Sequence changes in a minibinder modelled against a HEAT repeat protein from Planctomycetia

The target is a HEAT repeat protein from Planctomycetia, and the binder is a minibinder of 91 residues.

Target sequence: MKDRFPGFKKCLAMMRKRNGQSREEGFHWLRPHASEYVRELVEEFGKESDHGLRCWLLELIGFAKSPAAFDFLAEQLRGHDERLRYWAIWALKHLETNEARTLLWHARSFTFRSPGETEAFRTDLDTVVNDRSSQ

Starting binder sequence: NEEELEEAERLANQFEDFLEEEKEEAEEAGEEEEVEDLEFILKQLRSFMEFGESSVDFEEIEKREEENDDKAFKFEAESLMSIVELMKEAQ

Predicted starting complex, target first:
């Protein structure tokens, strides 16, 4: 692994390339520095339209383990996209704070536009919250 | 209906278990204010489960929610209120 972090902007540019290895390299370069860029990650999420990249941005915010992202992540729980909600749950769990754990418990009472969507959300919630892996 | 009531009771029991786990963690961490808040919500939940809505001190809940900087208390109170609402709708 190279010793020099290429910088936030370059890592993001790599993640936007069509080449899968380039995208993974950009993500893995940025991950250990995610805590330094929480505000920028949230801003880029707001600008980004590519679904897969939005999911990766949420995942990076989760790796940052920054309580400053709590309100943003809580907002994403109520969105209409199941995959984005999944990564918001994951990111909230990885904050490892009482407020995030309590929000996730409260989220069991959330209902969505259909019983099927509500059940899918509760399944994702149980899957992530009960997952014992330390990622 | 009966299925809704059973689900609400299941959620209430699960919430009680969650609060006890959070209290145990807070006790181990020496977080005295968090322990007291969790004990308060546990008392309200148990009182509700045994005696119903009239036994819940909603004024004290609202007061603590407004005075407490800890967002966890807010979500604990909201979870309790959700269970109360579910029980009312199921009956």
């Amino acid at each position: 692994m190279k010793d020099r972090f290429p910088g936030f902007k370059k890592c993001l540019a790599m993640m936007r390339k069509r080449n899968g290895q380039s995208r993974e390299e950009g993500f893995h370069w940025l991950r250990p520095h995610a805590s330094e860029y929480v505000r920028e990650l949230v801003e880029e999420f707001g600008k980004e339209s590519d679904h897969g990249l939005r999911c990766w941005l949420l995942e990076l915010i989760g790796f940052a383990k920054s309580p400053a992202a709590f309100d943003f992540l809580a907002e994403q729980l109520r969105g209409h996209d199941e995959r984005l909600r999944y990564w918001a749950i994951w990111a909230l769990k990885h904050l490892e704070t009482n407020e995030a754990r309590t929000l996730l418990w409260h989220a069991r009472s959330f209902t969505f536009r259909s019983p099927g969507e509500t059940e899918a959300f509760r399944t994702d919630l149980d899957t992530v919250v009960n997952d014992r892996s330390s990622q | 209906n009966e299925e809704e009531l059973e689900e609400a009771e299941r959620l209430a029991n699960q919430f009680e278990d969650f609060l006890e786990e959070e209290k145990e963690e807070a006790e181990e961490a020496g977080e005295e204010e968090e322990v007291e808040d969790l004990e308060f919500i546990l008392k309200q939940l148990r009182s509700f489960m045994e005696f119903g809505e009239s036994s819940v001190d909603f004024e004290e809940i609202e007061k603590r929610e407004e005075e407490n900087d800890d967002k966890a208390f807010k979500f604990e109170a909201e979870s309790l209120m959700s269970i109360v609402e579910l029980m009312k709708e199921a009956q």

All structures here are models, and every verdict on binding comes from computed interface scores, not from experiment.

The first candidate carries two changes to the starting design, Gln14Phe in helix 1 and Glu78Asp in helix 4. It is inferior by the score, and the starting design remains the running best. In that design, binder Gln14 only grazes target Trp105, and binder Glu78 only grazes target His106. The candidate's predicted complex is too uncertain for its new contacts to be read. Phe14 offers an aromatic surface near Trp105, while Asp78 keeps the negative charge of Glu on a shorter side chain. The shorter reach may cost something near His106, but the two changes come together and neither can be held responsible.

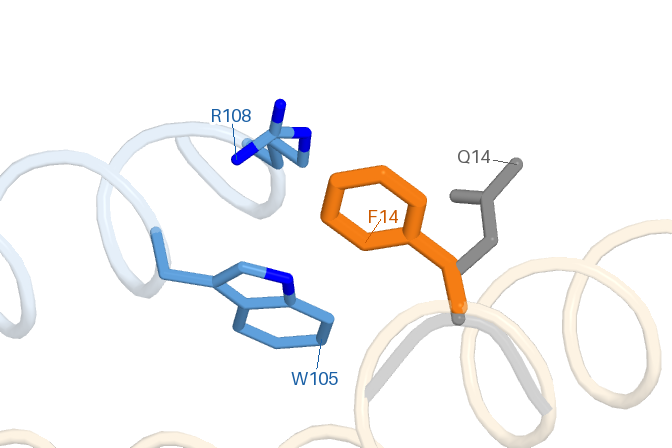
Close-up of Gln14Phe laid onto the earlier design's pose, with the old side chain in gray, the new one in orange, and target Trp105 and Arg108 in blue. Each close-up shows one of several predicted models, with close polar atoms joined by dashes; the text counts only contacts that most of the models share.

The next candidate combines Lys71Pro, at the start of helix 4, with Ser82Glu, further along the same helix. It ranks lower than the running best, so neither change is kept. Before the change, binder Lys71 lies against target Phe70 and Glu99 and forms a salt bridge with target Asp71. Binder Ser82 has only slight contact with target His106 and Ser109. The model of the candidate is not confident enough to show what replaces these contacts. Proline has no charge with which to answer Asp71, which probably contributes to the loss, though the share due to Ser82Glu is unknown.

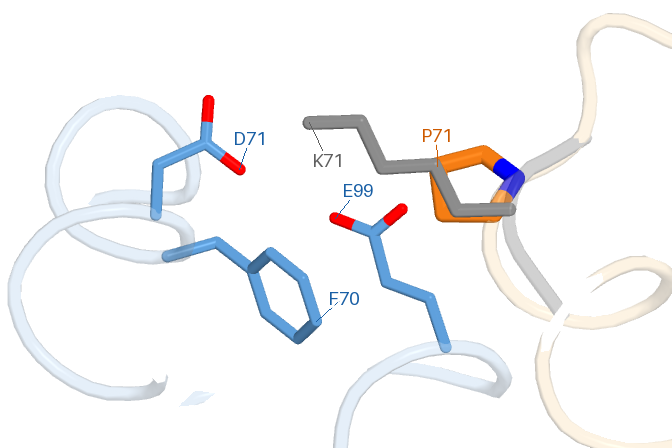
Close-up of Lys71Pro laid onto the earlier design's pose, with target Phe70, Asp71 and Glu99.

Two changes in helix 1 follow in one candidate, Phe15Tyr and Glu25Phe. It ranks level with the running best and is not carried forward. Binder residue 15 rests against target Trp105 both as Phe and as Tyr, so the aromatic contact survives the added hydroxyl. At position 25, the salt bridge between binder Glu25 and target Arg101 gives way to contact between the Phe25 ring and the same arginine. Elsewhere, binder Glu34 loses its hydrogen bond to target Asn98, and binder Phe75 loses its contact with target His106. The new ring contact may be offset by these losses, which would fit a level result.

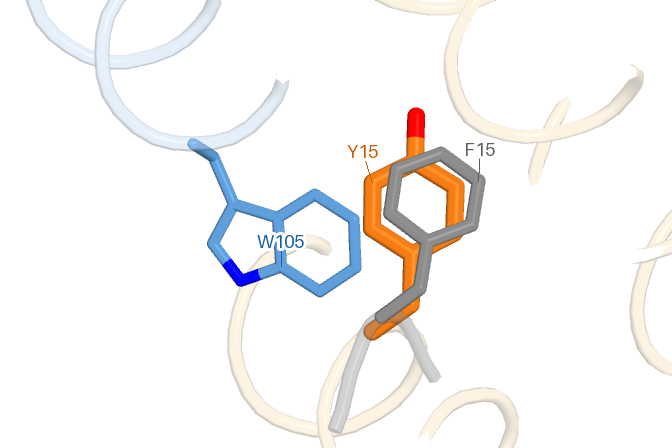
Close-up of Phe15Tyr with target Trp105.

Glu25Tyr is then tried alone on the starting design. This candidate outperforms it in silico and becomes the running best, so Tyr25 is carried forward. Binder Glu25 had paired its negative charge with target Arg101; Tyr25 instead lays an aromatic side chain against that arginine. Binder Leu11, one of the earlier residues of helix 1, also gains contact with target Trp105. Arg101 still has a negative partner in binder Glu22, so a likely reading is that a second acid is dispensable here and a large side chain can take its place.

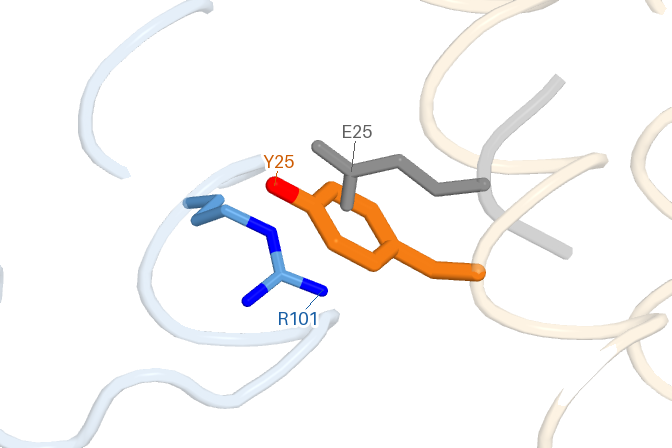
Close-up of Glu25Tyr with target Arg101.

With Tyr25 in place, the next candidate returns to the start of helix 4 with the single change Lys71Asp. It underperforms in silico, and Lys71 stays. In the running best, binder Lys71 lies against target Phe70 and holds a salt bridge with target Asp71. The change reverses the binder's charge, setting a negative side chain before a negative target residue, with target Glu99 also close by. The predicted pose is again too uncertain for new contacts to be listed, but repulsion between like charges is the plainest explanation. As the only change made, Lys71Asp accounts for the whole drop.

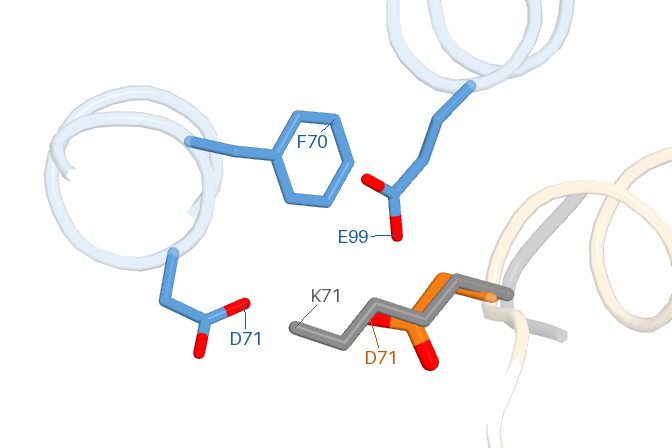
Close-up of Lys71Asp with target Phe70, Asp71 and Glu99.

Glu76Leu, in the middle of helix 4, is the change in the following candidate. It is superior by the score and becomes the running best, now carrying Tyr25 and Leu76. Both the old and the new side chain lie against target Thr102, so the position keeps its partner while its character shifts from charged to nonpolar. Around it the exchange is mixed: binder Glu78 gains contact with target His106, but binder Glu22 loses its hydrogen bond to target Asn98 and binder Ser79 loses its own to His106. Since polar contacts are lost overall, the gain may come from replacing a charge that had no listed charged partner with a greasy side chain beside Thr102.

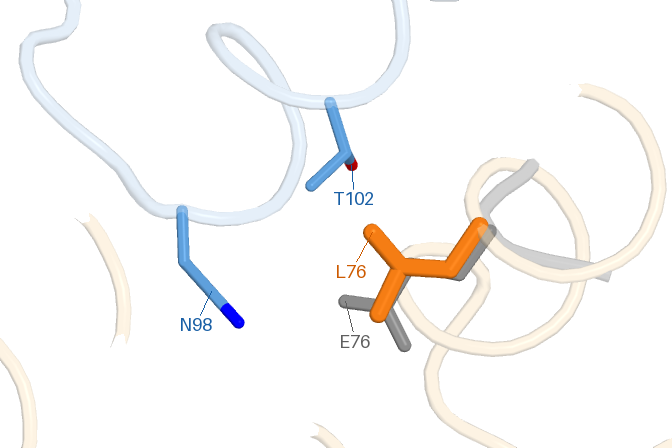
Close-up of Glu76Leu with target Asn98 and Thr102.

Two phenylalanines of helix 1 change together in the next candidate, Phe15Leu and Phe18Trp. It ranks far lower than the running best, and both phenylalanines are retained. The contact list gives little warning of this. Leu15 still rests against target Trp105, as Phe15 did, and Trp18 still meets target Arg101, Thr102 and Trp105, as Phe18 did. What changes is the kind of side chain: position 15 loses its aromatic ring, and position 18 takes on a bulkier one. Either could disturb the fit around Trp105, but the contacts do not explain the size of the fall, and the pair does not show which change matters more.

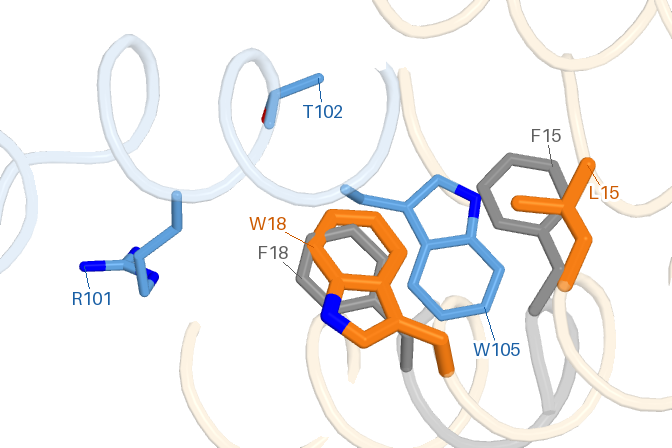
Close-up of Phe18Trp and Phe15Leu with target Arg101, Thr102 and Trp105.

Phe15Tyr returns in another candidate, this time paired with Phe75Val in helix 4. The candidate is inferior by a wide margin, and the running best is unchanged. Before the changes, binder Phe15 sits against target Trp105, and binder Phe75 touches target Phe70, Thr102, Leu103 and His106, a broad set of partners for one side chain. No dependable pose is predicted afterwards. Valine is smaller than phenylalanine and has no ring, so it would probably fill less of the space between those four residues. Phe15Tyr was tolerated earlier beside a different change, which makes Phe75Val the likelier culprit without proving it.

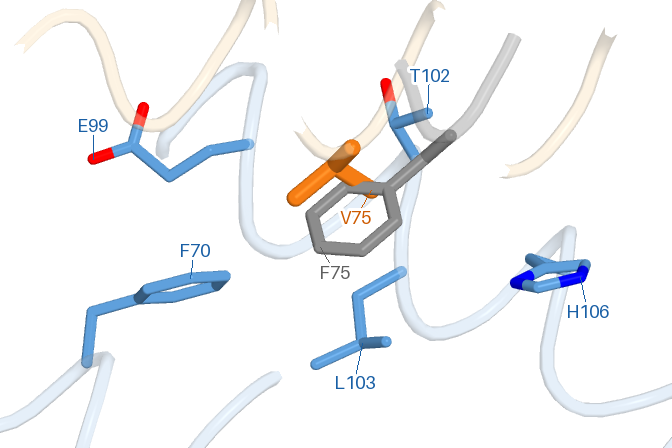
Close-up of Phe75Val with target Phe70, Glu99, Thr102, Leu103 and His106.

Position 25 is tested again with Tyr25Leu alone. The candidate comes out even with the running best, and Tyr25 is kept. In the running best, the Tyr25 ring lies against target Arg101; Leu25 makes only marginal contact with it. That so much contact can go at so little predicted cost suggests that the tyrosine ring is not essential at this position. An uncharged side chain may be enough while binder Glu22 still supplies a negative charge to Arg101.

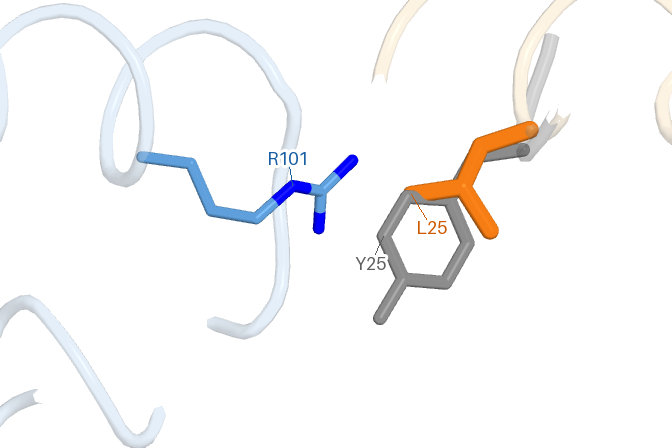
Close-up of Tyr25Leu with target Arg101.

The next candidate changes the central phenylalanine of helix 4 by itself, as Phe75Tyr. It ranks about equal to the running best, which keeps Phe75. Tyr75 meets the same four target residues as Phe75, namely Phe70, Thr102, Leu103 and His106, and binder Glu22 regains a hydrogen bond to target Asn98. The added hydroxyl brings no clear predicted benefit, yet it does no evident harm either. The likely reason is that tyrosine preserves the large aromatic surface that does most of the work here.

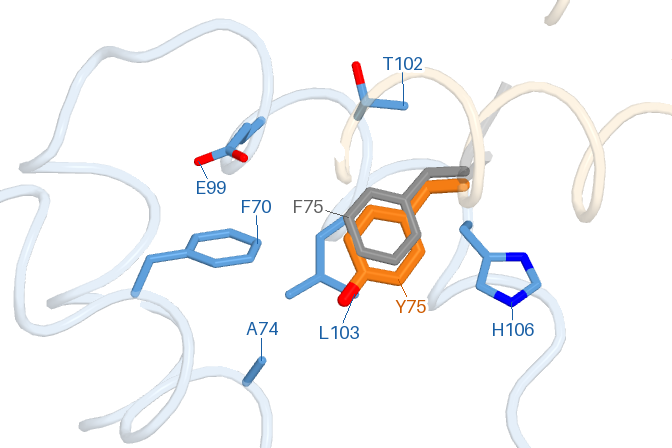
Close-up of Phe75Tyr with target residues including Phe70, Thr102, Leu103 and His106.

Gln14Glu in helix 1 and Ser82Val in helix 4 are then combined. This candidate ranks higher than the running best and replaces it, so Glu14 and Val82 join Tyr25 and Leu76. Binder Gln14 had rested against target Trp105; Glu14 gives up that contact and forms a salt bridge with target Arg108. Binder Ser82 had only slight contact with target Ser109, whereas Val82 lies firmly against it. Binder Ser79 also regains its hydrogen bond to target His106. A negative charge opposite Arg108 is a sound match, and the larger valine offers more surface than serine, but the two effects cannot be separated.

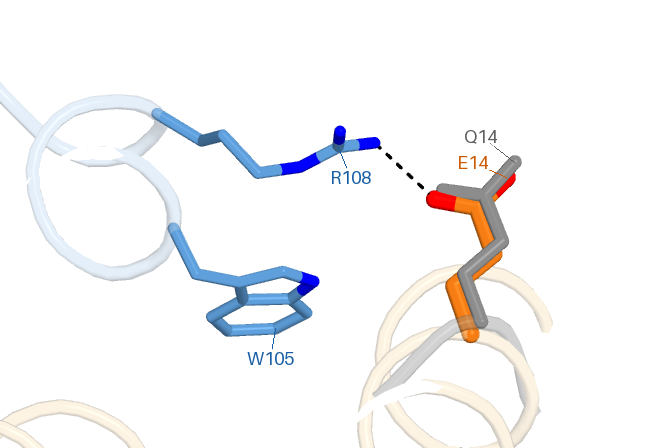
Close-up of Gln14Glu with target Trp105 and Arg108.

Another pair lies away from the interface: Leu38Ile in helix 2 and Glu65Lys in helix 3. The candidate outperforms the running best in silico and takes its place, carrying both changes forward. Neither position has a steady contact with the target before or after. Leu38Ile exchanges one nonpolar side chain for another of the same size, while Glu65Lys reverses a charge. The one listed gain is at binder Ala72, which now also touches target Asn98. That small contact hardly accounts for the result; an effect on the binder's own fold is possible, but the contacts do not show it.

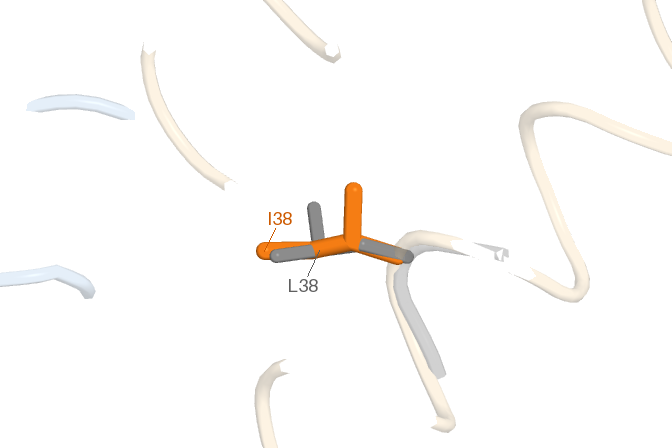
Close-up of Leu38Ile, with no target residue close enough to be drawn.

Met49Ile, also in helix 2, is the sole change in the next candidate. It scores much like the running best and is not adopted. Neither Met49 nor Ile49 has a steady contact with the target, and no other contact is listed as changing. Both side chains are nonpolar, so the swap is a mild one at a site that does not take part in the interface, and a level result fits.

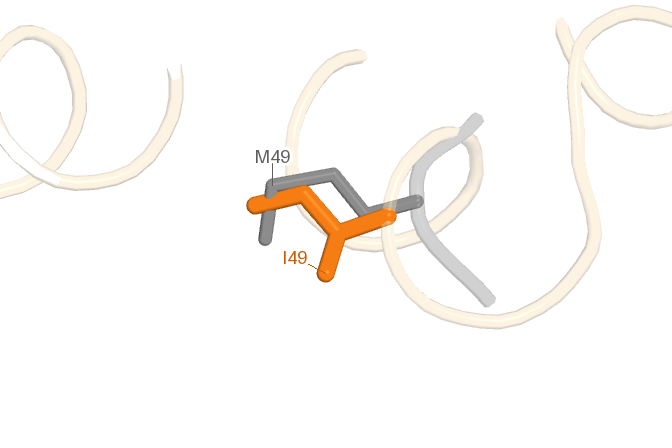
Close-up of Met49Ile, with no target residue close enough to be drawn.

Near the start of helix 1, Ala8Thr is tried alone. The candidate neither gains nor loses appreciably against the running best, and Ala8 remains. Residue 8 has no steady target contact in either form. The only listed difference is some distance along the chain, where binder Glu78 trades its hydrogen bond to target His106 for simple contact with the same residue. The small polar group added by threonine meets nothing on the target, which is probably why it makes little difference.

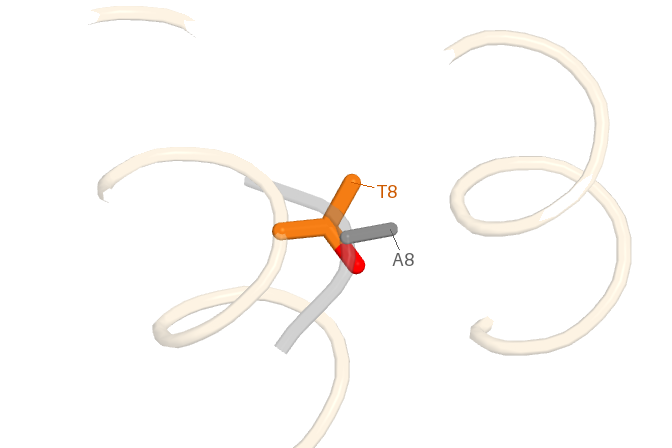
Close-up of Ala8Thr, with no target residue close enough to be drawn.

Tyr25Phe takes the hydroxyl off the side chain facing target Arg101. This candidate is a match for the running best by the score, and Tyr25 stays. Both rings lie against Arg101, and no other contact is listed as changing. The hydroxyl therefore seems to add little, in keeping with the leucine result at the same position: the predictions accept several uncharged side chains here.

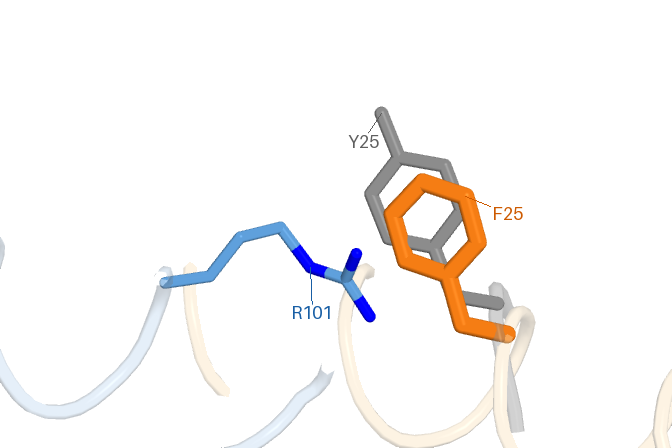
Close-up of Tyr25Phe with target Arg101.

Glu21Gln in helix 1 and Glu62Arg in helix 3 make up the next candidate. It ranks on a par with the running best, and neither change is retained. Glu21 and Glu62 both lack a steady target contact, and so do their replacements. Glu21Gln removes a negative charge and Glu62Arg turns one positive, yet no interface contact is listed as shifting. With no target partner at either site, the charges probably have little to act on across the interface.

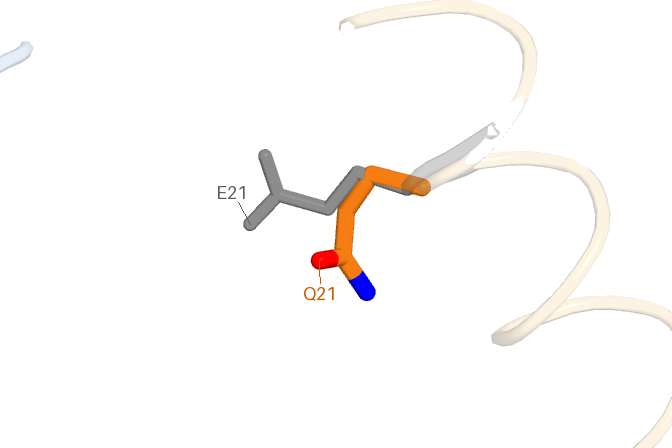
Close-up of Glu21Gln, with no target residue close enough to be drawn.

Glu78Tyr in helix 4 is then examined alone. Its candidate is about as good as the running best by the score, so Glu78 is kept. Binder Glu78 forms a hydrogen bond to target His106; Tyr78 replaces it with contact between the side chains. Away from the change, binder Leu11 loses its contact with target Trp105. An aromatic side chain is a reasonable neighbor for histidine, and that may make up for the lost hydrogen bond and the lost leucine contact.

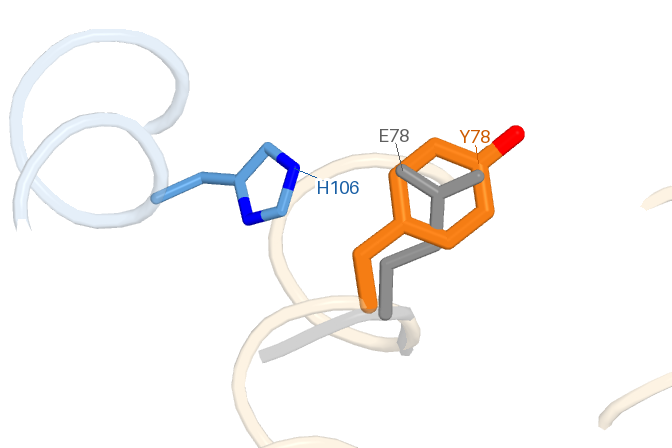
Close-up of Glu78Tyr with target His106.

Phe18Trp, seen earlier beside Phe15Leu, is now made alone. The candidate ranks lower than the running best, and Phe18 stays. Trp18 still meets target Arg101, Thr102 and Trp105, just as Phe18 does. The losses appear around it: binder Leu11 no longer touches Trp105, Tyr25 no longer touches Arg101, and Ala72 no longer touches Thr102. The larger ring system may push its neighbors out of place, so that it keeps its own contacts at the expense of theirs. Here the drop belongs to Phe18Trp alone.

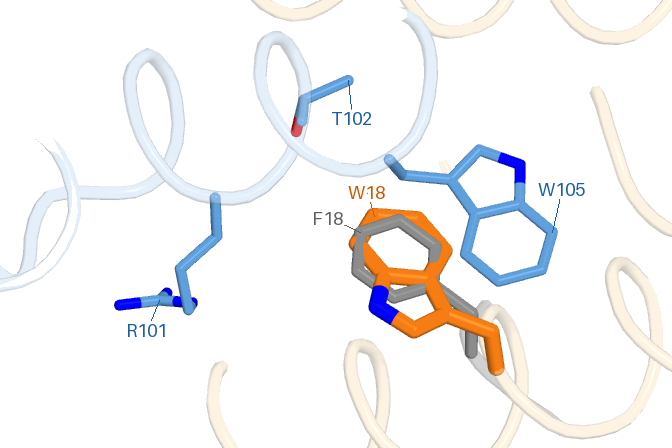
Close-up of Phe18Trp with target Arg101, Thr102 and Trp105.

The overall best is therefore the design that combines Gln14Glu, Glu25Tyr, Leu38Ile, Glu65Lys, Glu76Leu and Ser82Val. It ranks far higher than the starting design, and its predicted interface is confident.

Final binder sequence: NEEELEEAERLANEFEDFLEEEKEYAEEAGEEEEVEDIEFILKQLRSFMEFGESSVDFEEIEKRKEENDDKAFKFLAESLMVIVELMKEAQ

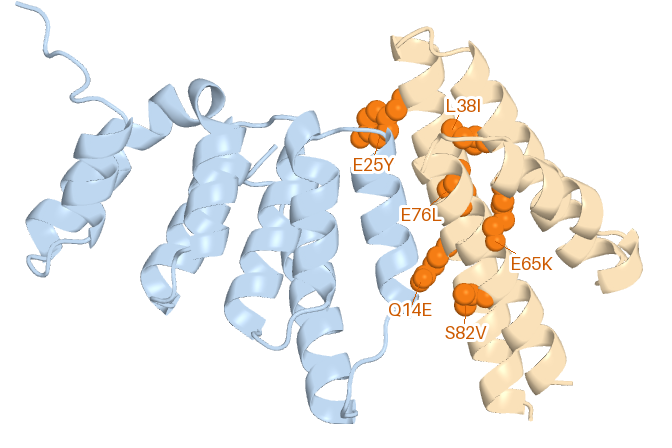
The whole final complex, with the target in pale blue, the binder in pale orange, and the side chains that differ from the start as orange spheres.

What this target wants from a binder, as far as the predictions go, is two helices with distinct tasks. Helix 1 should bring nonpolar and aromatic side chains to target Trp105. Phe18 is the clearest case, since tryptophan there lowers the rank even when it keeps its own contacts. Phe15 is best left aromatic: tyrosine was tolerated in one pair, while leucine appeared only in a pair that fell far, so its own effect is unproven. Target Arg101 favors an acid at position 22, although that residue was never varied, together with an uncharged side chain at position 25, where tyrosine, phenylalanine and leucine all rank alike.

Helix 4 should keep a positive charge at position 71 to face target Asp71; aspartate there is unfavorable by itself, and proline fared poorly in a pair. Position 75 needs a large aromatic side chain among target Phe70, Thr102, Leu103 and His106. Phenylalanine and tyrosine serve equally, while valine is suspect from a paired test. Leucine at position 76 is favored over glutamate beside target Thr102. Position 78 accepts either glutamate or tyrosine next to target His106.

Glutamate at 14, facing target Arg108, and valine at 82, against target Ser109, are favored as a pair, with their separate shares unknown. The same caution applies to Leu38Ile and Glu65Lys, whose benefit the contacts do not explain. Binder Asp70 sits close to target Glu99, a pairing of like charges that no candidate altered and that remains a possible weak point. Overall, the predictions favor matching the charges of Asp71, Arg101 and Arg108, keeping rings of the right size around Trp105 and His106, and avoiding negative charge at position 71 and extra bulk at position 18.